# Reading a minibinder interface on a DinB-like protein

A tryptophan sits on one helix of our target, a bacterial DinB-like domain-containing protein, in a site that mixes leucines with charged side chains. What should a 66-residue minibinder place against such a surface? Every structure and outcome here is computed rather than measured, so each statement about binding is a prediction drawn from a modeled interface.

Target sequence: MSILTLESATFRTTDEILALVRGFDDCTLPRKEWTHAAHLTIALWHLLQFDWTESLIRVRRGIKRYNAAHGIVTTPTGGYHETLTRFWLRHVRAFLEDGRNEARSLVSLANDLVERSDKILPLDFYTRERLFSPEARAAWIEPDLRLLR

Starting binder: MSEFFRSLSPEQQREVLERVARDFPAMAAIVEYLRRALAAGRADPFLTRAVVALYRERYGEPPPAR

The two are predicted to dock like this:
């Protein structure tokens, strides 16, 4: 990230992040706003508050509850995805463990995280066949292309 | 969580907020939002839960009663 302006940032204010996390928590966040950036921000919000185990439990439960409230049913080909959920949560944990991020504001962290987190990143580690298998959706499976660090 | 914070004296509440803001820079803006709400006599259970979770994880026990 060479240059970041307010016009290009995902979040301009703390209030925008709070609206997102509140809307997820009470299931009022519209489906259109439940984006990749929103998923990353929810993961960040939990990892700032809780350790890995508690964050995973809360994020898993929260996504399933949000989906149910919006009529999103998990099937072998759609809905909640355990391997992707854990992949991104690990990614966000690694981001936070980077010492360069220690003294940063919530808005700064969230924007930088989104910029560093291309939606297709999991495909560096998994073939499409493996990642989109029913097995990957139901449970954590190890990558088939590259090891996770 | 709300019950933990509500059971604290105003002085204890200020100490909880001060420690979280000091020790978790990413949460400093959240603490400021909560300070403003409390000064205006408004409850914010959502933000209170977040701050209390951090406080209990880091410190374990409430600040001494005063």
């Amino acid at each position: 990230m060479s240059i970041l302006t307010l016009e290009s940032a995902t979040f301009r204010t703390t209030d925008e992040i709070l609206a997102l996390v509140r809307g997820f928590d009470d299931c009022t966040l519209p489906r259109k706003e439940w984006t990749h950036a929103a998923h990353l921000t929810i993961a960040l919000w939990h990892l700032l508050q809780f350790d890995w185990t508690e964050s995973l439990i809360r994020v898993r439960r929260g996504i399933k509850r949000y989906n149910a409230a919006h009529g999103i049913v998990t099937t072998p080909t759609g809905g909640y995805h355990e391997t992707l959920t854990r992949f991104w949560l690990r990614h966000v944990r690694a981001f936070l463990e980077d010492g360069r991020n220690e003294a940063r504001s919530l808005v700064s962290l969230a924007n930088d995280l989104v910029e560093r987190s291309d939606k297709i990143l999991p495909l560096d580690f998994y073939t499409r066949e493996r990642l989109f298998s029913p097995e990957a959706r139901a449970a954590w499976i190890e990558p088939d292309l590259r090891l996770l660090r | 969580m709300s019950e933990f914070f509500r059971s604290l004296s105003p002085e204890q509440q200020r100490e909880v907020l001060e420690r979280v803001a000091r020790d978790f820079p990413a949460m400093a803006a959240i603490v400021e939002y909560l300070r403003r709400a409390l000064a205006a006599g408004r409850a914010d259970p959502f933000l209170t839960r977040a701050v209390v979770a951090l406080y209990r994880e880091r410190y374990g026990e409430p600040p001494p009663a005063r």

That tryptophan, Trp45, meets binder residues from two helices: Met27 and Ile30 on helix 3, and Phe46 and Ala50 on helix 4. Each round makes one substitution in the parent, meaning the best design so far, and compares the two.

## Round 1: F46R

Can arginine stand in for the binder's Phe46, on helix 4? The variant ranks far worse, and the parent stays. The phenyl ring lies against target Val21, Arg22, Asp25 and Trp45, whereas the arginine variant cannot be placed reliably. Arginine could in principle pair with Asp25, but losing the ring and bringing a positive charge near Arg22 probably cost more.

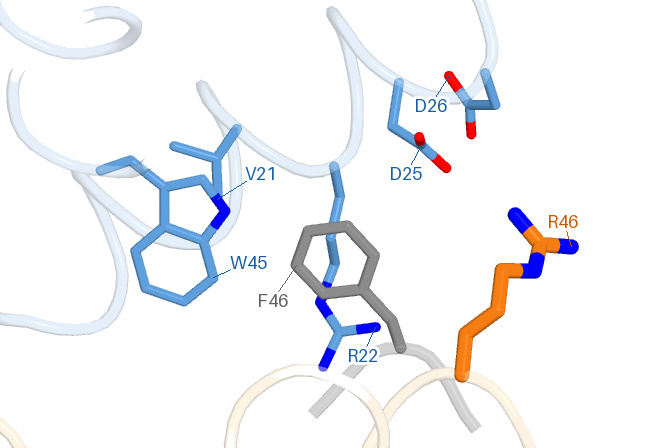
F46R laid onto the parent's pose, with the old side chain gray, the new one orange, and target Val21, Arg22, Asp25, Asp26 and Trp45 blue. In every panel, a dashed line is a polar contact in that particular model; the text counts only contacts that most of the models share.

## Round 2: A26E

What happens when the binder's Ala26, on helix 3, becomes glutamate? The calculation strongly disfavors it. Alanine rests its methyl group on target Leu48, and with glutamate no dependable complex emerges. A long, charged side chain is plausibly a poor match for a close, nonpolar contact.

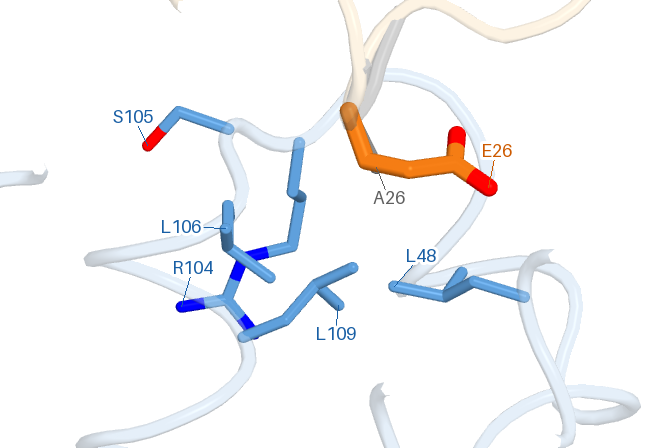
A26E laid onto the parent's pose, near target Leu48, Arg104, Ser105, Leu106 and Leu109.

## Round 3: A50L

How does leucine fare in place of the binder's Ala50, on helix 4? It ranks far worse, so the starting design remains the parent. Ala50 sits directly against target Trp45, while the leucine variant has no well-defined position on the target. Both side chains are nonpolar, which points to size as the problem.

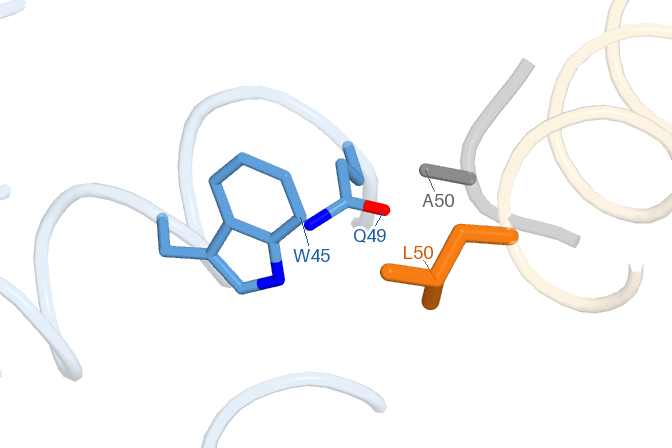
A50L beside target Trp45 and Gln49.

## Round 4: A53F

And if the binder's Ala53, a turn farther along helix 4, becomes phenylalanine? This ranks better, and A53F is carried forward. Both residues touch target Phe50, but a ring presumably covers more of that aromatic loop residue than a methyl group can. Elsewhere, binder Leu47 eases off target Leu18, and binder Glu57 no longer lies close to the like charge of target Asp51, which may also contribute.

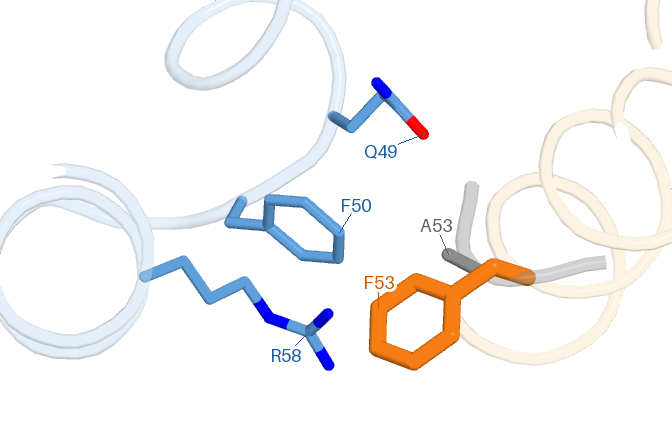
A53F with target Gln49, Phe50 and Arg58.

## Round 5: L47D

What does aspartate do in place of the binder's Leu47, on helix 4? It is predicted to be strongly deleterious. In the parent, leucine only grazes target Leu18 and Arg22. The variant docks differently, with Asp47 brushing target Thr14 and Ser105. The shift suggests that the original arrangement accommodates a short, charged group poorly here.

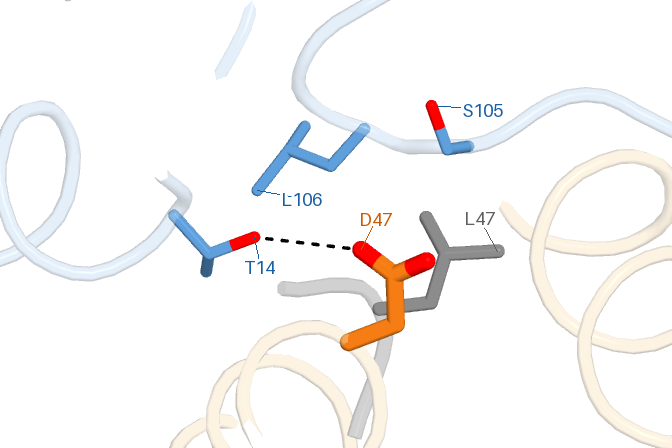
L47D with the parent laid onto the new pose, near target Thr14, Ser105 and Leu106.

## Round 6: Y33R

Could arginine take over from the binder's Tyr33, on helix 3? The result ranks far below the parent. Tyrosine lies across target Thr14, Asp15 and Leu18 and hydrogen-bonds to Asp15, but with arginine the docking becomes uncertain. A possible salt bridge to Asp15 apparently cannot replace a flat ring carrying a hydroxyl.

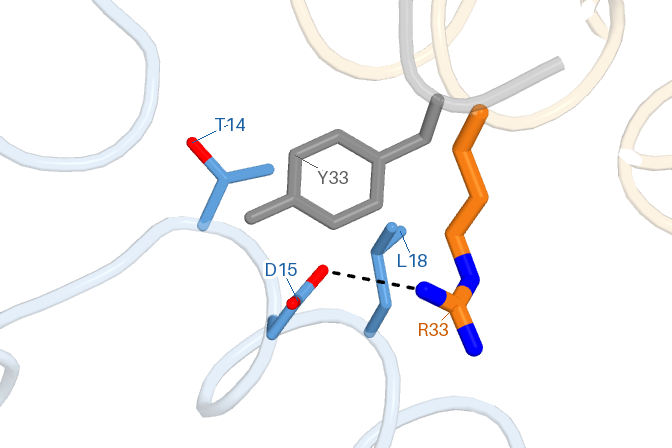
Y33R beside target Thr14, Asp15 and Leu18.

## Round 7: A26S

How does the binder respond to serine at Ala26? The substitution is heavily disfavored by the calculation. In this parent, Ala26 touches target Leu48 and also makes a main-chain hydrogen bond with the backbone of target Leu106. The serine variant yields no trustworthy arrangement. Where two backbones come so close, even one added hydroxyl may be crowded, or lose its water without gaining a partner.

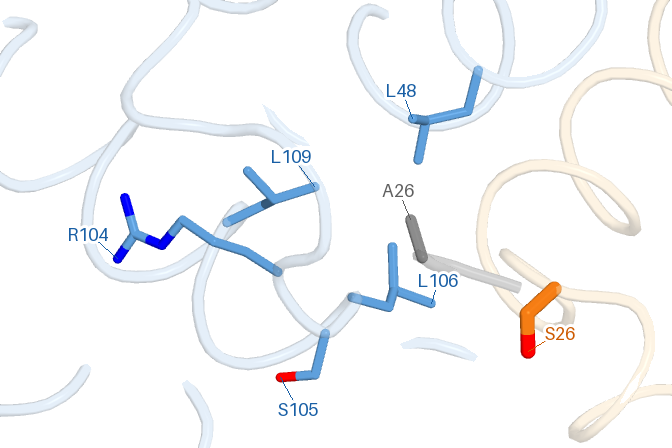
A26S laid onto the parent's pose, among target Leu48, Arg104, Ser105, Leu106 and Leu109.

## Round 8: Y33E

What about glutamate at the binder's Tyr33? It ranks far worse. No reliable complex replaces the one in which tyrosine covers target Thr14, Asp15 and Leu18. Glutamate could repel Asp15, but since both charges fare badly here, the loss of tyrosine's packing and hydrogen bond is the simpler reading.

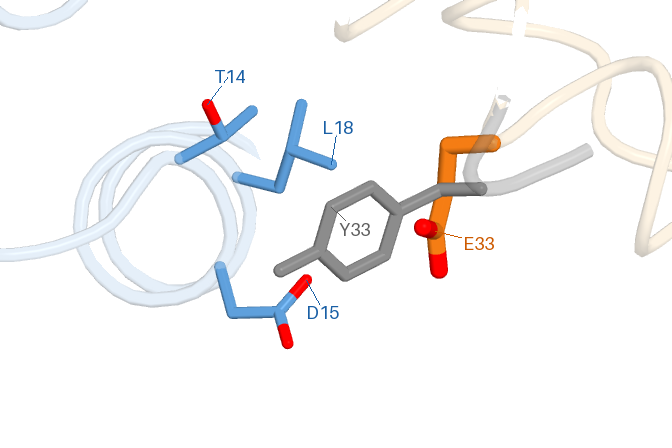
Y33E with target Thr14, Asp15 and Leu18.

## Round 9: F46R

Does arginine at the binder's Phe46 behave differently now that the parent carries Phe53? It again ranks far worse. The ring's contacts with target Val21, Arg22, Asp25 and Trp45 give way to an unresolved placement. Whatever Phe53 adds farther along the helix seems unable to compensate.

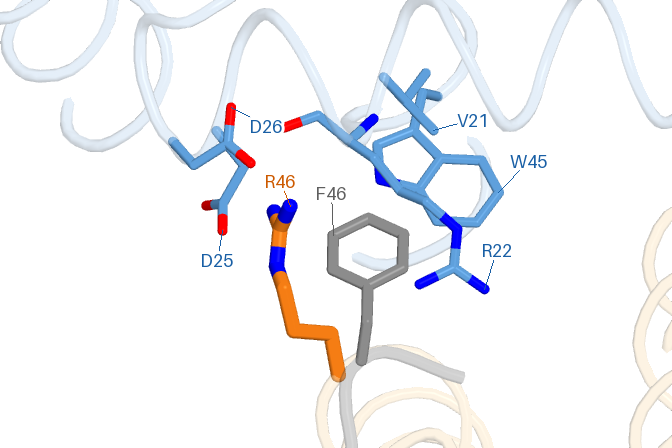
F46R laid onto the parent's pose, facing target Val21, Arg22, Asp25, Asp26 and Trp45.

## Round 10: F53E

What follows if the binder's Phe53 becomes glutamate? The change is predicted to be highly deleterious. Glu53 still lies against target Phe50, so the mere presence of a contact does not explain the result. Chemistry probably does: the target's ring is better matched by another ring than by a carboxylate that prefers water.

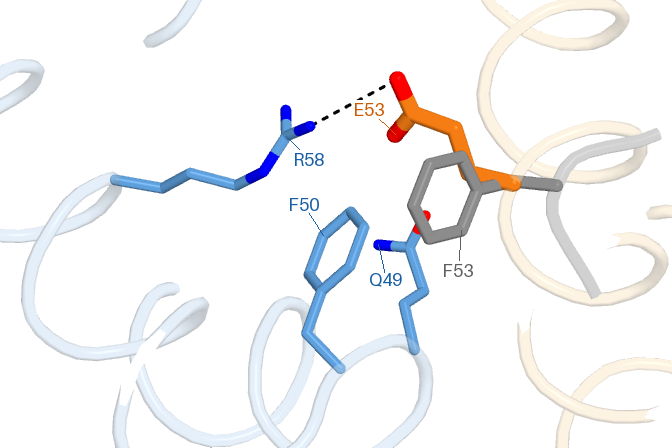
F53E near target Gln49, Phe50 and Arg58.

## Round 11: L47Y

How does tyrosine compare with the binder's Leu47? It ranks much worse. Leucine's light touch on target Leu18 and Arg22 might suggest room to grow, yet the tyrosine variant finds no convincing fit. A large, rigid ring may be the wrong shape for that space.

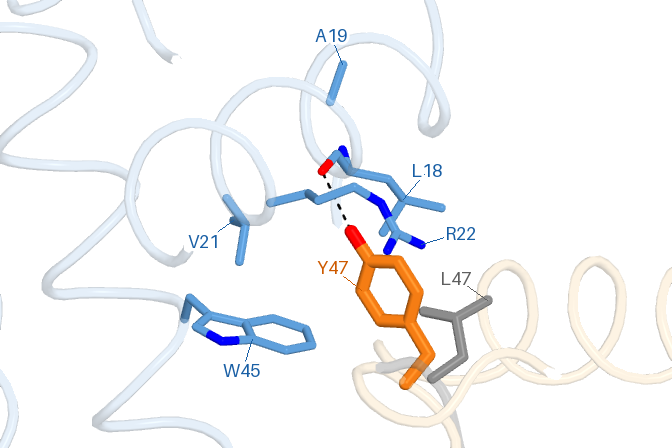
L47Y among target Leu18, Ala19, Val21, Arg22 and Trp45.

## Round 12: A26H

Would histidine suit the position of the binder's Ala26? The calculation disfavors it by a wide margin. Alanine's contact with target Leu48 and its backbone bond to target Leu106 give way to an uncertain complex. Glutamate, serine and histidine are all larger and more polar than alanine, and either property could be responsible.

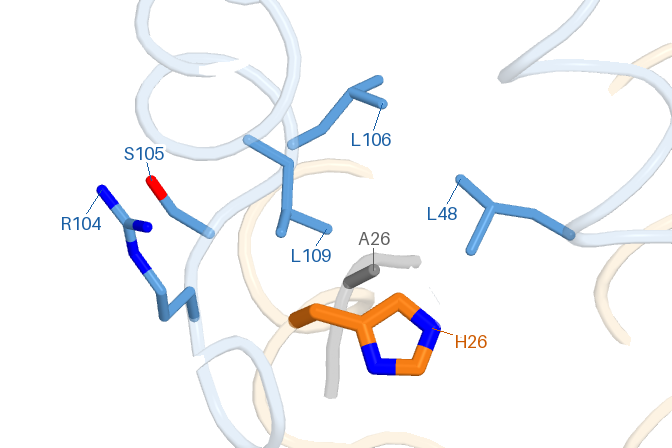
A26H with target Leu48, Arg104, Ser105, Leu106 and Leu109.

## Round 13: D44P

What does proline do at the binder's Asp44, in the loop before helix 4? The variant ranks far worse. Aspartate forms a salt bridge with target Arg22, and the proline variant cannot be docked with any assurance. Proline both removes the charge and restricts the backbone, and this round cannot separate the two effects.

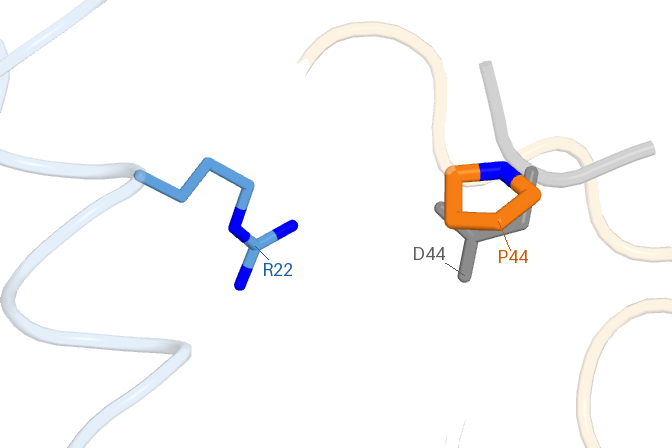
D44P beside target Arg22.

## Round 14: L47A

What if the binder's Leu47 is shortened to alanine? This is predicted to be severely deleterious, leaving the A53F design as the parent. Although leucine only skims target Leu18 and Arg22, the alanine variant has no clear binding mode. Such slight contacts do not explain so large an effect. With aspartate and tyrosine also disfavored, a medium-sized aliphatic group may be needed to support the surrounding packing.

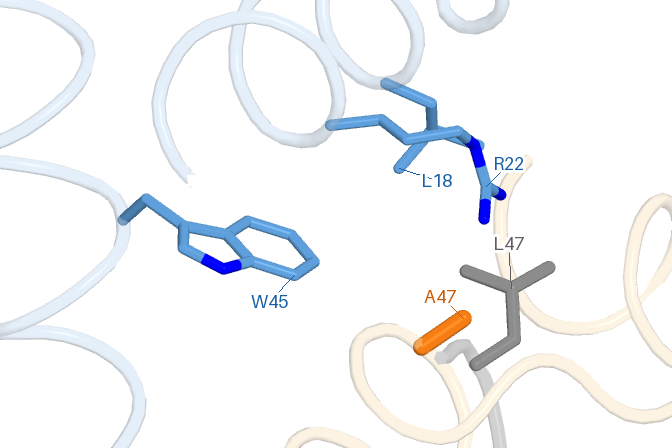
L47A near target Leu18, Arg22 and Trp45.

## Round 15: E57R

What comes of reversing the charge of the binder's Glu57, on helix 4, with arginine? The calculation favors it, and E57R joins A53F in the parent. Glutamate has no consistent partner on the target, whereas arginine hydrogen-bonds to the backbone of target Gln49. Its long side chain can donate to a carbonyl, and its positive charge probably suits the neighborhood of target Asp51.

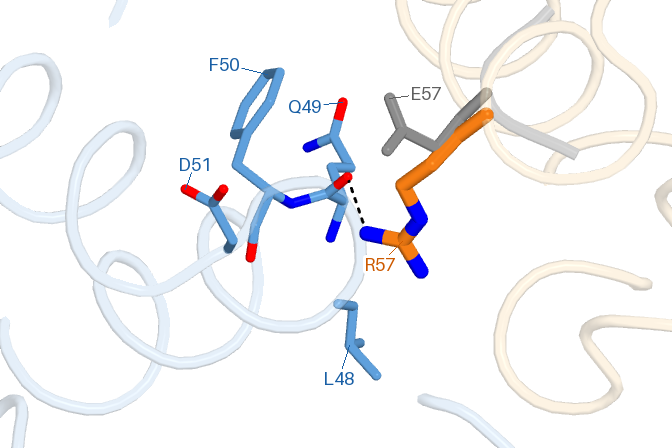
E57R with target Leu48, Gln49, Phe50 and Asp51.

## Round 16: L54V

How does valine fare at the binder's Leu54, on helix 4? It is predicted to be beneficial, and the parent becomes A53F+E57R+L54V. Valine keeps leucine's contact with target Gln49, so the visible differences lie elsewhere. Binder Leu47 settles back onto target Leu18, and binder Arg57 trades its hydrogen bond to the backbone of target Gln49 for one to that of Phe50.

Meanwhile, binder Ala26 loses its backbone bond to target Leu106, and binder Met27 leaves target Trp45. The shorter side chain may let the helices seat a little differently, though no single contact can be credited.

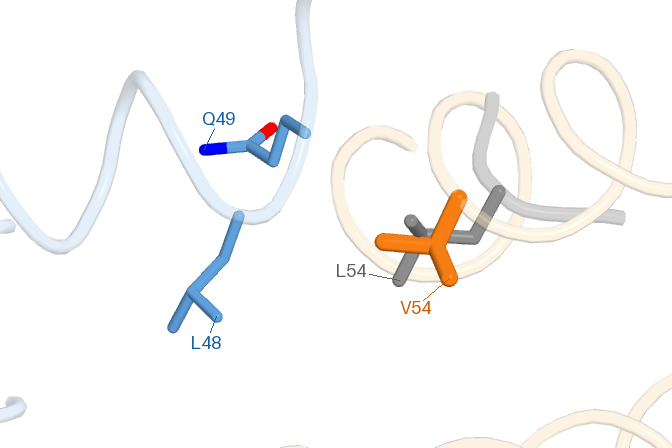
L54V beside target Leu48 and Gln49.

## Round 17: R57K

Can lysine do the job of the binder's Arg57? The swap is predicted to be about neutral, and the parent keeps arginine. Both side chains hydrogen-bond to the backbone of target Leu47 and Phe50 and lean on Phe50. Binder Phe53 gains a contact with target Gln49, without a clear change in rank. A long, positive hydrogen-bond donor seems to be what counts.

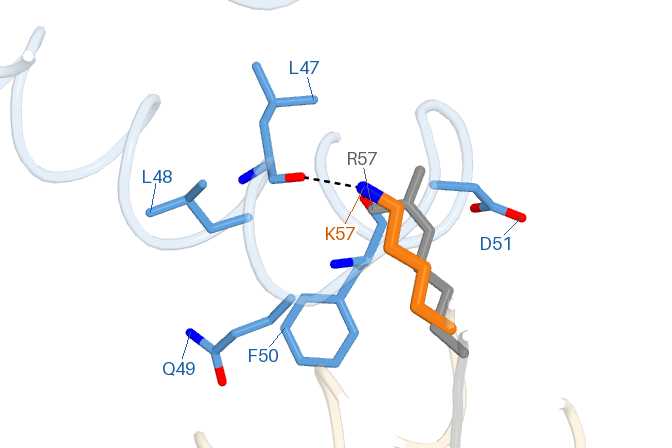
R57K with target Leu47, Leu48, Gln49, Phe50 and Asp51.

## The resulting design: A53F+L54V+E57R

The best design overall is the one from round 16, which ranks far better than the start and has a confidently predicted interface. All three substitutions lie on helix 4, facing the target around Gln49 and Phe50.

Final sequence: MSEFFRSLSPEQQREVLERVARDFPAMAAIVEYLRRALAAGRADPFLTRAVVFVYRRRYGEPPPAR

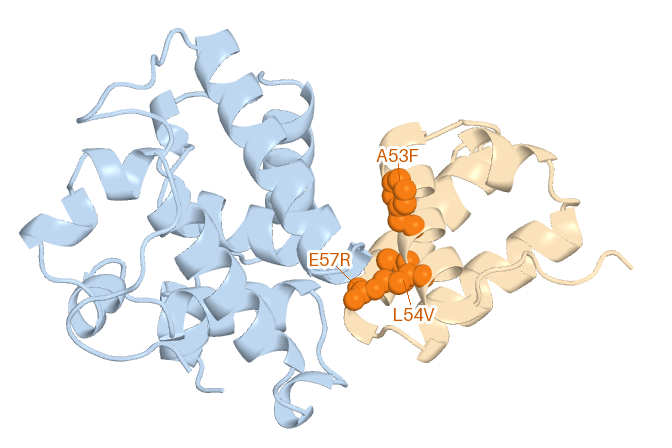
The whole final complex, with the target pale blue, the binder pale orange, and the side chains changed by A53F+L54V+E57R as orange spheres.

## What does this target want from a binder?

The predictions favor three aromatic anchors on the binder. Tyr33 covers target Thr14, Asp15 and Leu18 and hydrogen-bonds to Asp15. Phe46 lies among target Val21, Arg22, Asp25 and Trp45, and Phe53 meets target Phe50.

Around these rings, they favor nonpolar side chains of closely matched size. That means alanine at binder positions 26 and 50, against target Leu48 and Trp45 respectively, leucine at 47, and valine over leucine at 54. Binder Pro25, Ala29 and Ile30 also contact the target, but their alternatives are untested. Among polar contacts, the predictions favor binder Asp44 opposite target Arg22, and arginine or lysine at binder position 57 to reach the target's backbone.

The binder changes to avoid, by the same calculations, are charged replacements for the rings, larger or more polar residues at 26, added bulk at 50, proline at 44, and aspartate, tyrosine or alanine at 47. Position 47 carries a wider lesson: a residue that makes little contact in a model can still matter greatly to predicted binding.